The starting design is an antibody Fv directed at thioredoxin from Methanomicrobiales.

Target sequence: MAVKVLSFYQDGCMGCLEQESINKEIEADLEIEIEAIDAKEHQEYISRYGLKVTPTTIILCDDQVVEKVEGILLQEEFLELLTKYL

Starting design: VH: QVQLQQSGAELVRPGTSVKVSCKASGYDFTDGLLEWIKQRPGQGLEWIGVIFQLFDFANYNEKFRVKATLTADKSSSTAYMQLSSLTSDDSAVYFCARDLFAYWGQGTLVTVSA VL: DIVMTQAAPSVPVTPGESVSISCRSSKSLSTTLGRSLLFWFLQRPGQSPQVLIYRLSNRASGVPDRFSGSGSGTAFTLRISRVEAEDVGVYYCMQFYELPLTFGSGTRLEIK

Computed backbone of the complex, before any changes:
């Protein structure tokens, strides 16, 4: 099972600054890579993932969306979600 | 130079609607999001909601969900807030703000008077 | 909704002295990383609000170092040292921990 994590952000997004810090801790703790994606620079994902807000976290397993979290995803919840699929 | 220029003061009657504009300049209008804030005399600041211009999506304080409608026009770099079914409680100064509240419009006074 | 309480509606100060403005939240504003999602704003007479402090203790661009924010959990303080005449206005705290964003009722800084 290939797990991929996408973190969508945009400039001037208050929650995005906090989510970036959380993502760095998750990457360090689990030794995974979270792909940070600027929603403005990659607008093709807006319709693909139904993006409405930033931050938005997408978890993929074998290229299928298994989690979509709109808004800040705090470290405890993020770890709980990831342990379902790792 | 980032600027948010709001429309002028409004004197309107109860039961009508008003539309306040916030014209952005000095940056790409689709960068980030734009907040709307209400300030009544003798009361502090109230958050109305936020518009994500890139996504054409707005999120509202439940208190304002029926009262306010947030929209944006990318071609004119202008955000709008429409207030409906006006009452005297809607008399206030209304602000737009962006970039973690680093930039504010000058405010728009709305006065609802019989 | 998180209630933000500023118990003092006004605080008098003599220019050159220091003052502290208090803010309390009805719920902890700390993230799991220990950061507090608490902002401070100043609104000078006849002007729009301006951000002074974001995320507890970070000064916004152009804000002098005589402004400092501190606190944790549910209790927060803005300290202004060597108060100047231009510091007159209403100070608001705001939480960004959850929607809807909510402000304190404001504390007016008055020159004696």
């Amino acid at each position: 099972m290939a797990v991929k994590v996408l973190s969508f952000y945009q400039d001037g997004c208050m929650g995005c600054l906090e989510q970036e810090s959380i993502n760095k801790e998750i990457e360090a703790d689990l030794e995974i890579e979270i792909e940070a994606i600027d929603a403005k620079e990659h607008q093709e994902y807006i319709s693909r993932y139904g993006l409405k807000v930033t931050p938005t976290t997408i978890i993929l397993c074998d290229d299928q969306v298994v989690e979509k979290v709109e808004g800040i995803l705090l470290q405890e919840e993020f770890l709980e979600l990831l342990t379902k699929y790792l | 130079q980032v600027q948010l220029q709001q429309s002028g003061a409004e004197l309107v009657r109860p039961g009508t609607s008003v539309k306040v504009s916030c014209k952005a300049s000095g940056y790409d209008f689709t960068d980030g999001l734009l907040e709307w804030i209400k300030q009544r005399p003798g009361q502090g600041l109230e958050w109305i909601g936020v518009i994500f211009q890139l996504f054409d999506f707005a999120n509202y304080n439940e208190k304002f969900r029926v009262k306010a409608t947030l929209t944006a026009d990318k071609s004119s770099s202008t955000a709008y807030m429409q207030l409906s079914s006006l009452t005297s409680d809607d008399s206030a100064v209304y602000f737009c703000a962006r970039d973690l509240f680093a930039y504010w419009g000058q405010g728009t006074l709305v006065t609802v008077s019989a | 909704d998180i209630v933000m309480t500023q118990a003092a509606p006004s605080v008098p100060v003599t220019p050159g002295e220091s003052v502290s403005i208090s803010c309390r939240s009805s719920k902890s504003l700390s993230t799991t990383l220990g950061r507090s999602l608490l902002f401070w704003f100043l609104q000078r007479p006849g002007q729009s609000p301006q951000v002074l402090i974001y995320r507890l203790s970070n000064r916004a661009s152009g804000v002098p170092d005589r402004f400092s924010g501190s606190g944790s959990g549910t209790a927060f303080t803005l300290r202004i040292s060597r108060v100047e005449a231009e510091d007159v206005g209403v100070y608001y705290c705001m939480q960004f921990y959850e929607l809807p964003l909510t402000f304190g009722s404001g504390t007016r800084l008055e020159i004696k």

Numbering is sequential along each chain, and antibody residues are marked heavy or light. Heavy F52, L54, F55 and F57 cover a target patch that includes A39, I46 and V53, while heavy D28 and D31 pair with target K40. Hydrophobic side chains from both chains surround target M14, and light R35 and R55 form salt bridges with target E18. All structures and binding changes here are computed predictions, not laboratory measurements.

Each candidate modifies the incumbent, the best design so far.

## Candidate 1

Problem: What happens to binding with G to H at heavy position 32?

Solution: Predicted binding deteriorates sharply. Glycine makes a backbone hydrogen bond with target D11, whereas the histidine variant cannot be placed reliably. The ring may crowd this close approach.

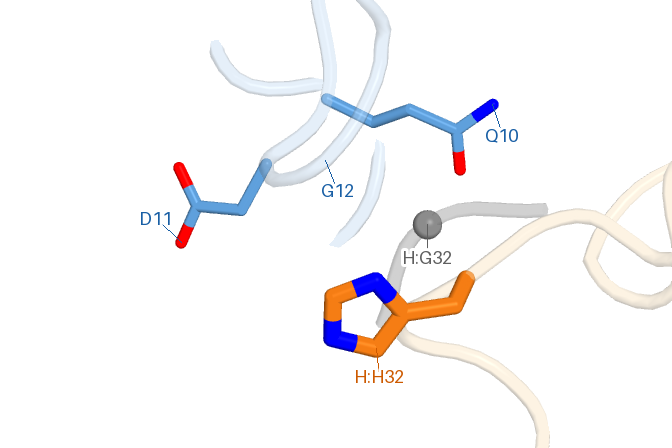
G to H at heavy position 32 near target Q10, D11 and G12, with the old side chain gray, the new orange and target residues blue. Each close-up shows one of several predicted models, with close polar atoms joined by dashes; the text counts only contacts that most of the models share.

## Candidate 2

Problem: Does F to M at heavy position 57, with T to V at light position 32, reduce affinity?

Solution: Yes, predicted affinity falls. Methionine keeps the ring's contact with target K52 but loses V53. Valine, like threonine, only grazes target Q75, and neighbouring light T31 loses its hydrogen bond to target E18. Either substitution could be responsible.

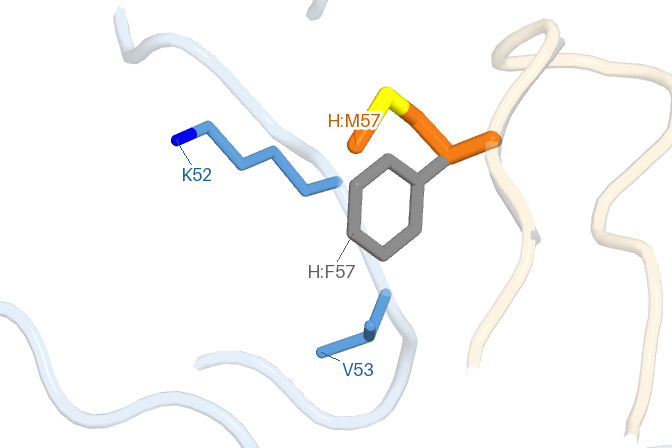
F to M at heavy position 57, beside target K52 and V53.

## Candidate 3

Problem: Is binding lower or higher after F to L at heavy position 52?

Solution: Much lower, by prediction. Phenylalanine rests against target V53, and with leucine no dependable arrangement emerges. Both are hydrophobic, so the ring's size or flat shape probably matters.

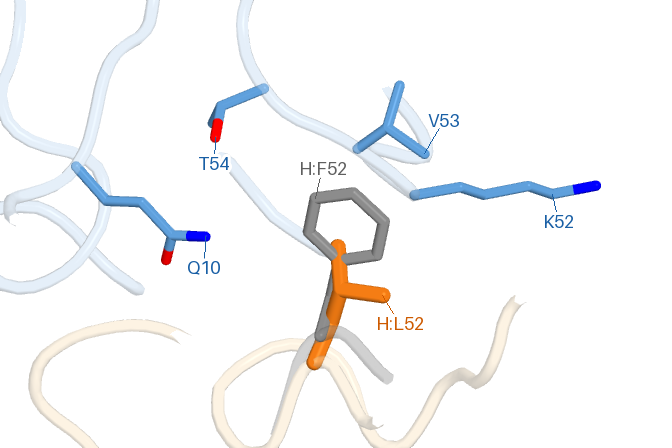
F to L at heavy position 52, near target Q10, K52, V53 and T54.

## Candidate 4

Problem: Would you expect a firmer hold with G to A at heavy position 32 and F to M at light position 96?

Solution: No, the modelled hold is looser. Alanine loses glycine's backbone hydrogen bond and merely brushes target D11. Methionine preserves phenylalanine's contact with target M14. The lost bond casts suspicion on alanine, although the pair cannot establish that.

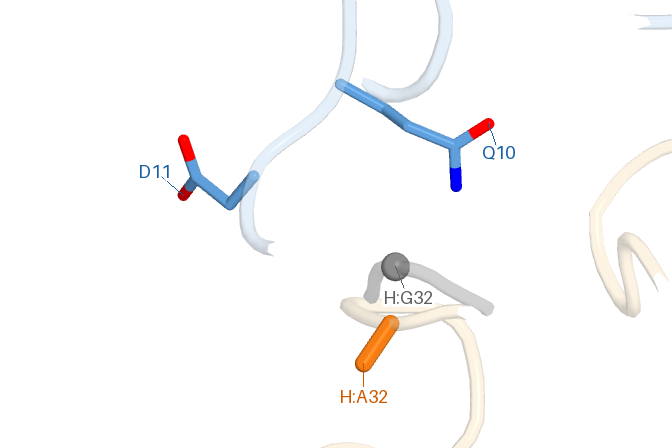
G to A at heavy position 32, beside target Q10 and D11.

## Candidate 5

Problem: What's the binding verdict on D to T at heavy position 31 with F to L at heavy position 55?

Solution: Unfavorable: far weaker predicted binding, with no trustworthy placement. In the incumbent, heavy D31 forms a salt bridge with target K40, and heavy F55 nestles among target Q10, A39, I46 and L51 through T54. Threonine removes the charge and leucine offers less surface, so both may contribute.

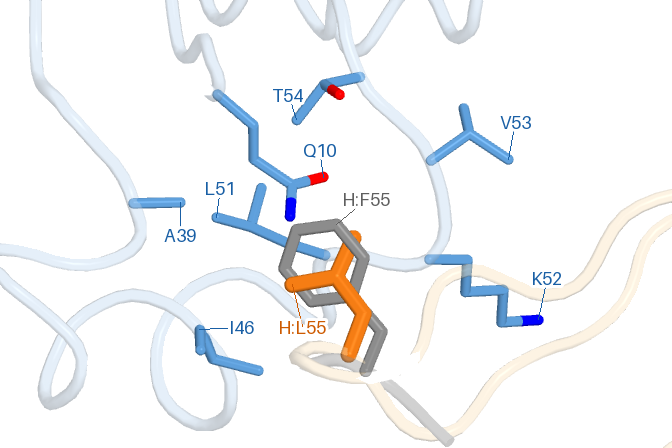
F to L at heavy position 55, among target Q10, A39, I46 and L51 through T54.

## Candidate 6

Problem: What happens to binding when the antibody carries D to Q at heavy position 99?

Solution: Binding is predicted to deteriorate. Both side chains only skim target G12, but glutamine lacks the negative charge. Elsewhere, target E18 loses its hydrogen bond with light T31 and its salt bridge with light R35, suggesting an indirect effect.

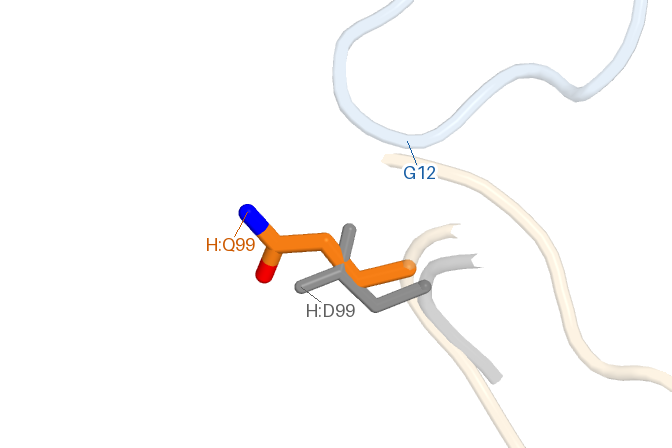
D to Q at heavy position 99, near target G12.

## Candidate 7

Problem: Does G to A at heavy position 32, on its own, reduce affinity?

Solution: Yes, computed affinity drops steeply. The complex becomes uncertain, suggesting that even a methyl group disturbs the spacing or backbone shape that glycine allows beside target D11. Candidate 4 suffers less, so its light M96 may cushion the loss, though the contacts do not show how.

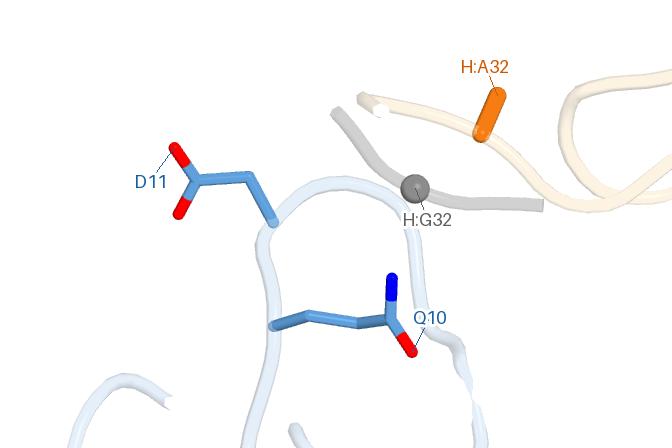
G to A at heavy position 32, near target Q10 and D11.

## Candidate 8

Problem: Is binding lower or higher after L to Y at heavy position 33 and R to H at light position 35?

Solution: Predicted binding is far lower, and the docking is unresolved. Leucine sits just within reach of target G12 and C13, where tyrosine may be too bulky. Histidine, shorter and mostly neutral, is unlikely to reproduce arginine's salt bridge with target E18. The two effects cannot be separated.

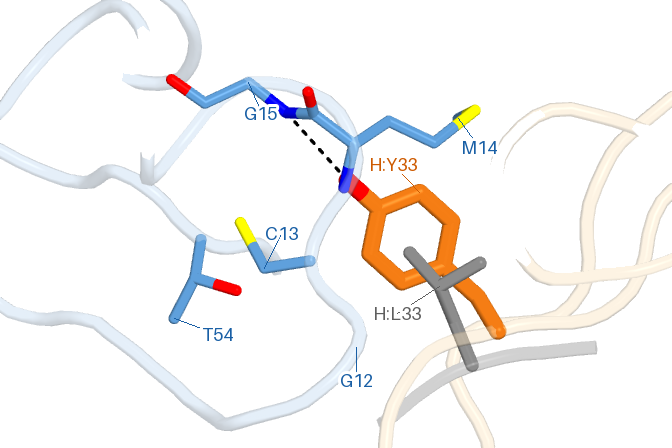
L to Y at heavy position 33, near target G12 through G15 and T54.

## Candidate 9

Problem: Do you think D to N at heavy position 28, with G to L at heavy position 32, holds the target more firmly?

Solution: No, much less firmly in the prediction, which finds no convincing fit. Asparagine lacks the charge that pairs with target K40, and leucine adds bulk beside target D11. The result agrees with the other replacements of this glycine, without isolating either substitution.

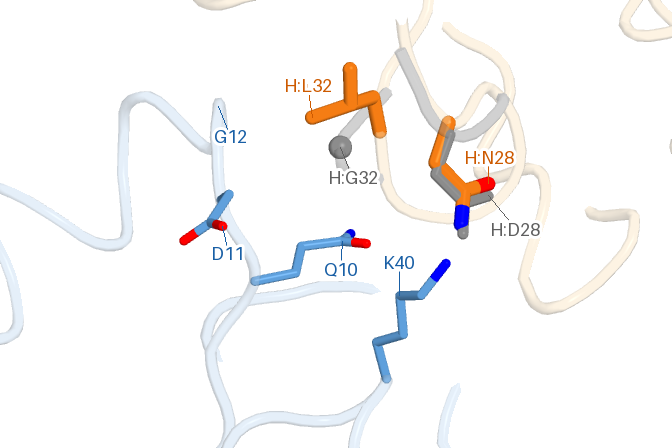
D to N at heavy position 28 and G to L at heavy position 32, overlaid on the incumbent's pose near target Q10, D11, G12 and K40.

## Candidate 10

Problem: What's the verdict on R to S at light position 35?

Solution: Indifferent: no real change in predicted binding, so the incumbent stays. Arginine's salt bridge to target E18 and hydrogen bond to target S21 disappear, and serine makes no lasting contact. Light R55, which also pairs with target E18, may make this arginine dispensable.

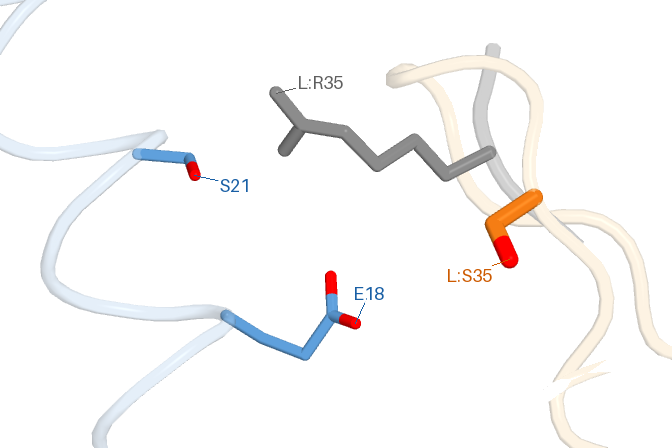
R to S at light position 35, near target E18 and S21.

## Candidate 11

Problem: What becomes of binding with L to T at heavy position 54?

Solution: It is expected to deteriorate severely. Leucine lies against target A39, K40, Q43 and I46, while the threonine variant has no reliable placement. A shorter, more polar side chain probably covers this patch poorly.

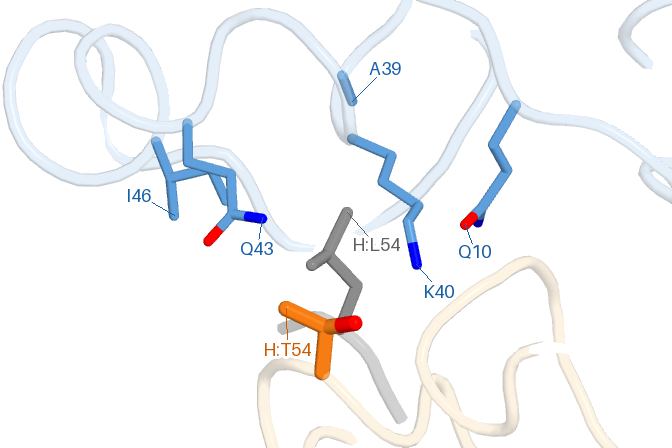
L to T at heavy position 54, overlaid on the incumbent's pose near target Q10, A39, K40, Q43 and I46.

## Candidate 12

Problem: Does L to F at heavy position 54 reduce affinity?

Solution: Yes, predicted affinity falls greatly, and the bound arrangement is uncertain. Phenylalanine is hydrophobic, but its rigid ring may not fit leucine's place against target A39 and I46. Together with threonine, it suggests that size and shape matter here.

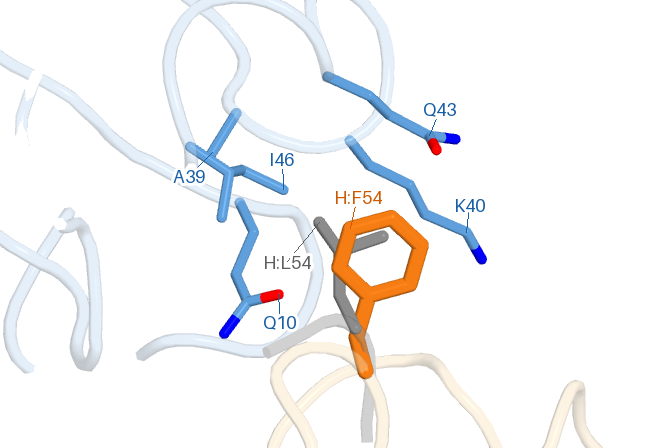
L to F at heavy position 54, near target Q10, A39, K40, Q43 and I46.

## Candidate 13

Problem: Is binding lower or higher after A to D at heavy position 102?

Solution: Higher, by prediction, and this candidate becomes the incumbent. Neither residue touches the target consistently, so the benefit appears indirect. Heavy D99 gains a hydrogen bond to the backbone of target M14, heavy F52 reaches target T54, and light T32 settles against target Q75, although some packing at target K40 and E18 is lost. Aspartate may reposition its loop, CDR-H3.

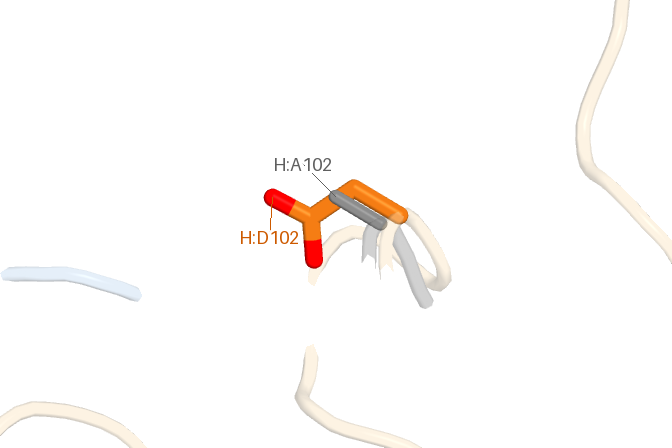
A to D at heavy position 102, with no target residue close enough to draw.

## Candidate 14

Problem: Would you expect a firmer hold from L to P at heavy position 33 plus D to S at heavy position 99?

Solution: Yes, the modelled hold is firmer, and both substitutions join heavy D102 in the incumbent. Proline keeps leucine's contact with target C13, while serine gives up the hydrogen bond to target M14. A backbone bond between heavy D31 and target G12 replaces that between heavy G32 and target D11. Proline's constrained backbone may reshape the loop, but neither substitution can be credited alone.

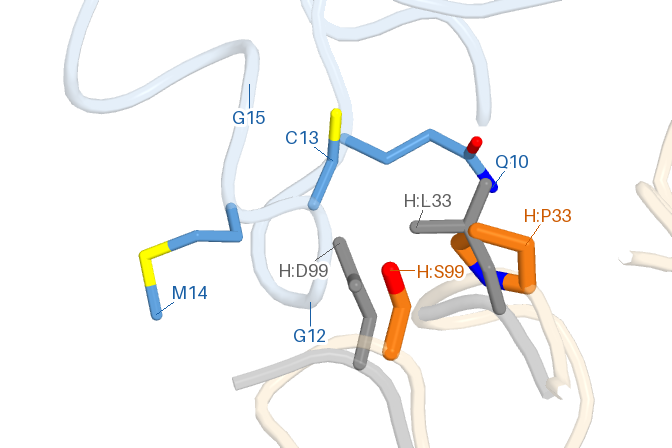
L to P at heavy position 33 and D to S at heavy position 99, near target Q10 and G12 through G15.

## Candidate 15

Problem: What's the binding verdict on S to E at heavy position 99?

Solution: Favorable: stronger predicted binding, so glutamate enters the incumbent. Where serine scarcely reaches the target, glutamate lies against target C13 and M14 and hydrogen-bonds to the latter's backbone. It seems to combine useful reach with a charged hydrogen-bond acceptor. Length alone may not suffice, given glutamine's result, although that comes from a different incumbent.

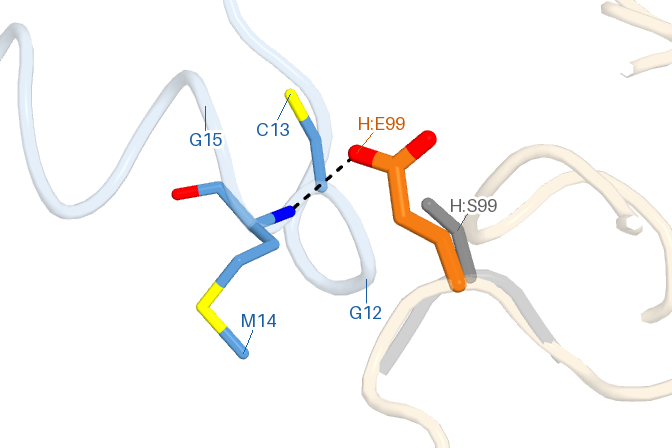
S to E at heavy position 99, beside target G12, C13, M14 and G15.

## Candidate 16

Problem: What happens to binding with E to V at heavy position 99 and T to Q at light position 32?

Solution: Computed binding deteriorates drastically, leaving no credible arrangement. Valine's side chain cannot make glutamate's hydrogen bond to target M14, and glutamine may fit less well than threonine against target Q75. Their separate costs are unknown, and neither is kept.

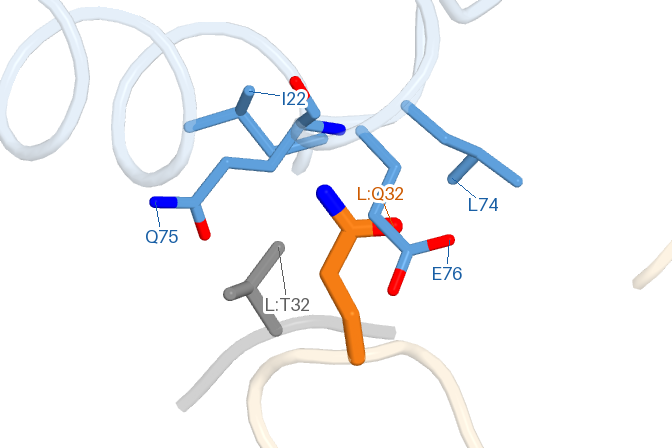
T to Q at light position 32, near target I22, L74, Q75 and E76.

## Candidate 17

Problem: Does F to S at heavy position 57 reduce affinity?

Solution: No, predicted affinity stays about level, and the incumbent keeps phenylalanine. Serine loses target V53 but still touches target K52 and adds a hydrogen bond to its backbone. That polar contact may compensate for the lost packing.

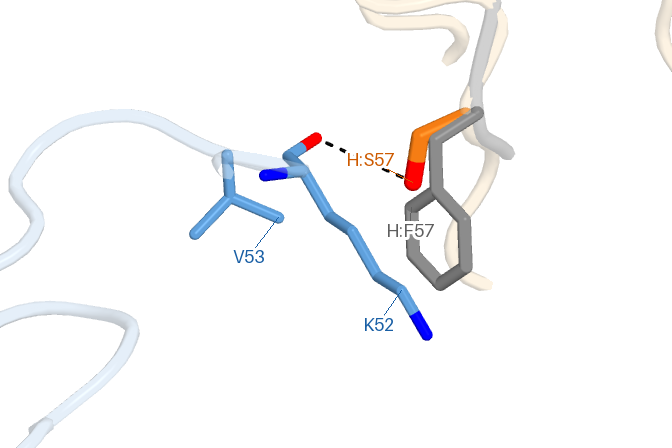
F to S at heavy position 57, beside target K52 and V53.

## Candidate 18

Problem: Is binding lower or higher after F to L at heavy position 57 and L to W at light position 33?

Solution: Far lower in the prediction, so the incumbent stands. Heavy L57 retains target K52 but loses V53, without the hydrogen bond that serine supplies. Light W33 makes no stable contact, whereas light L33 rests against target E25. Either loss may contribute.

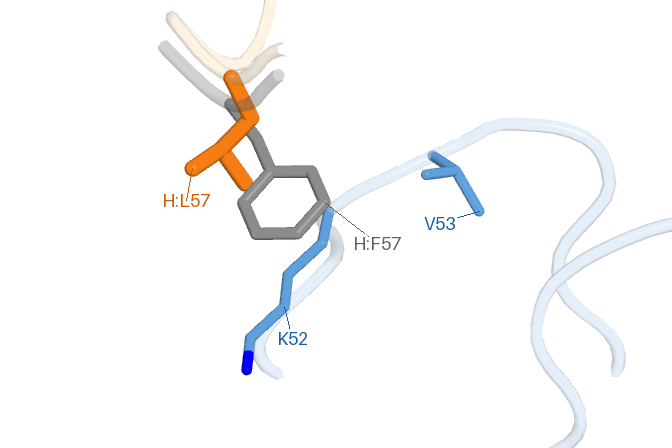
F to L at heavy position 57, beside target K52 and V53.

## The resulting design

Candidate 15 is the best overall, with far stronger predicted binding than the start. Its net substitutions are all in the heavy chain: L to P at position 33, D to E at position 99 and A to D at position 102.

Final design: VH: QVQLQQSGAELVRPGTSVKVSCKASGYDFTDGPLEWIKQRPGQGLEWIGVIFQLFDFANYNEKFRVKATLTADKSSSTAYMQLSSLTSDDSAVYFCARELFDYWGQGTLVTVSA VL: DIVMTQAAPSVPVTPGESVSISCRSSKSLSTTLGRSLLFWFLQRPGQSPQVLIYRLSNRASGVPDRFSGSGSGTAFTLRISRVEAEDVGVYYCMQFYELPLTFGSGTRLEIK

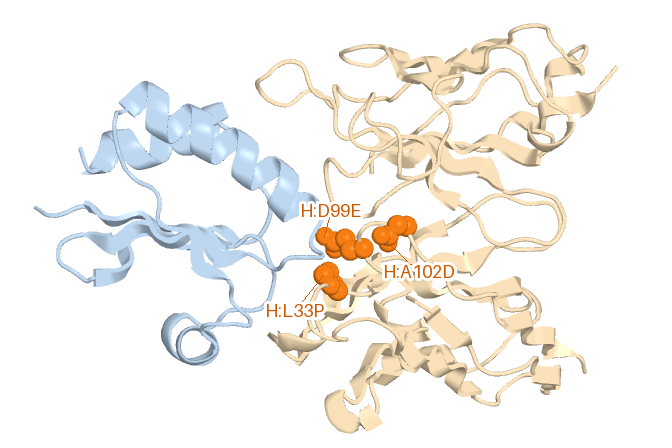
The whole final complex, with the target pale blue, the antibody pale orange and side chains that differ from the start as orange spheres.

## What this target wants

The predictions favor closely fitted hydrophobic side chains over target A39, I46 and V53: phenylalanine at heavy 52, leucine at heavy 54 and probably phenylalanine at heavy 55, which is changed only in a pair. Along target D11 through M14, they favor glycine at heavy 32 and glutamate at heavy 99, both apparently serving contacts with the target's backbone. Aspartate at heavy 102 seems to help indirectly, and proline at heavy 33 belongs to a favorable pair.

The best modelled complex also keeps acidic heavy D28 and D31 beside target K40, light R55 beside target E18, and heavy L100 with light F39, Y54 and F96 around target M14, although none is tested alone. Light 35 and heavy 57 are more forgiving, since each accepts serine. The predictions argue against adding a side chain at heavy 32, removing the ring at heavy 52, resizing heavy 54 or putting glutamine at heavy 99.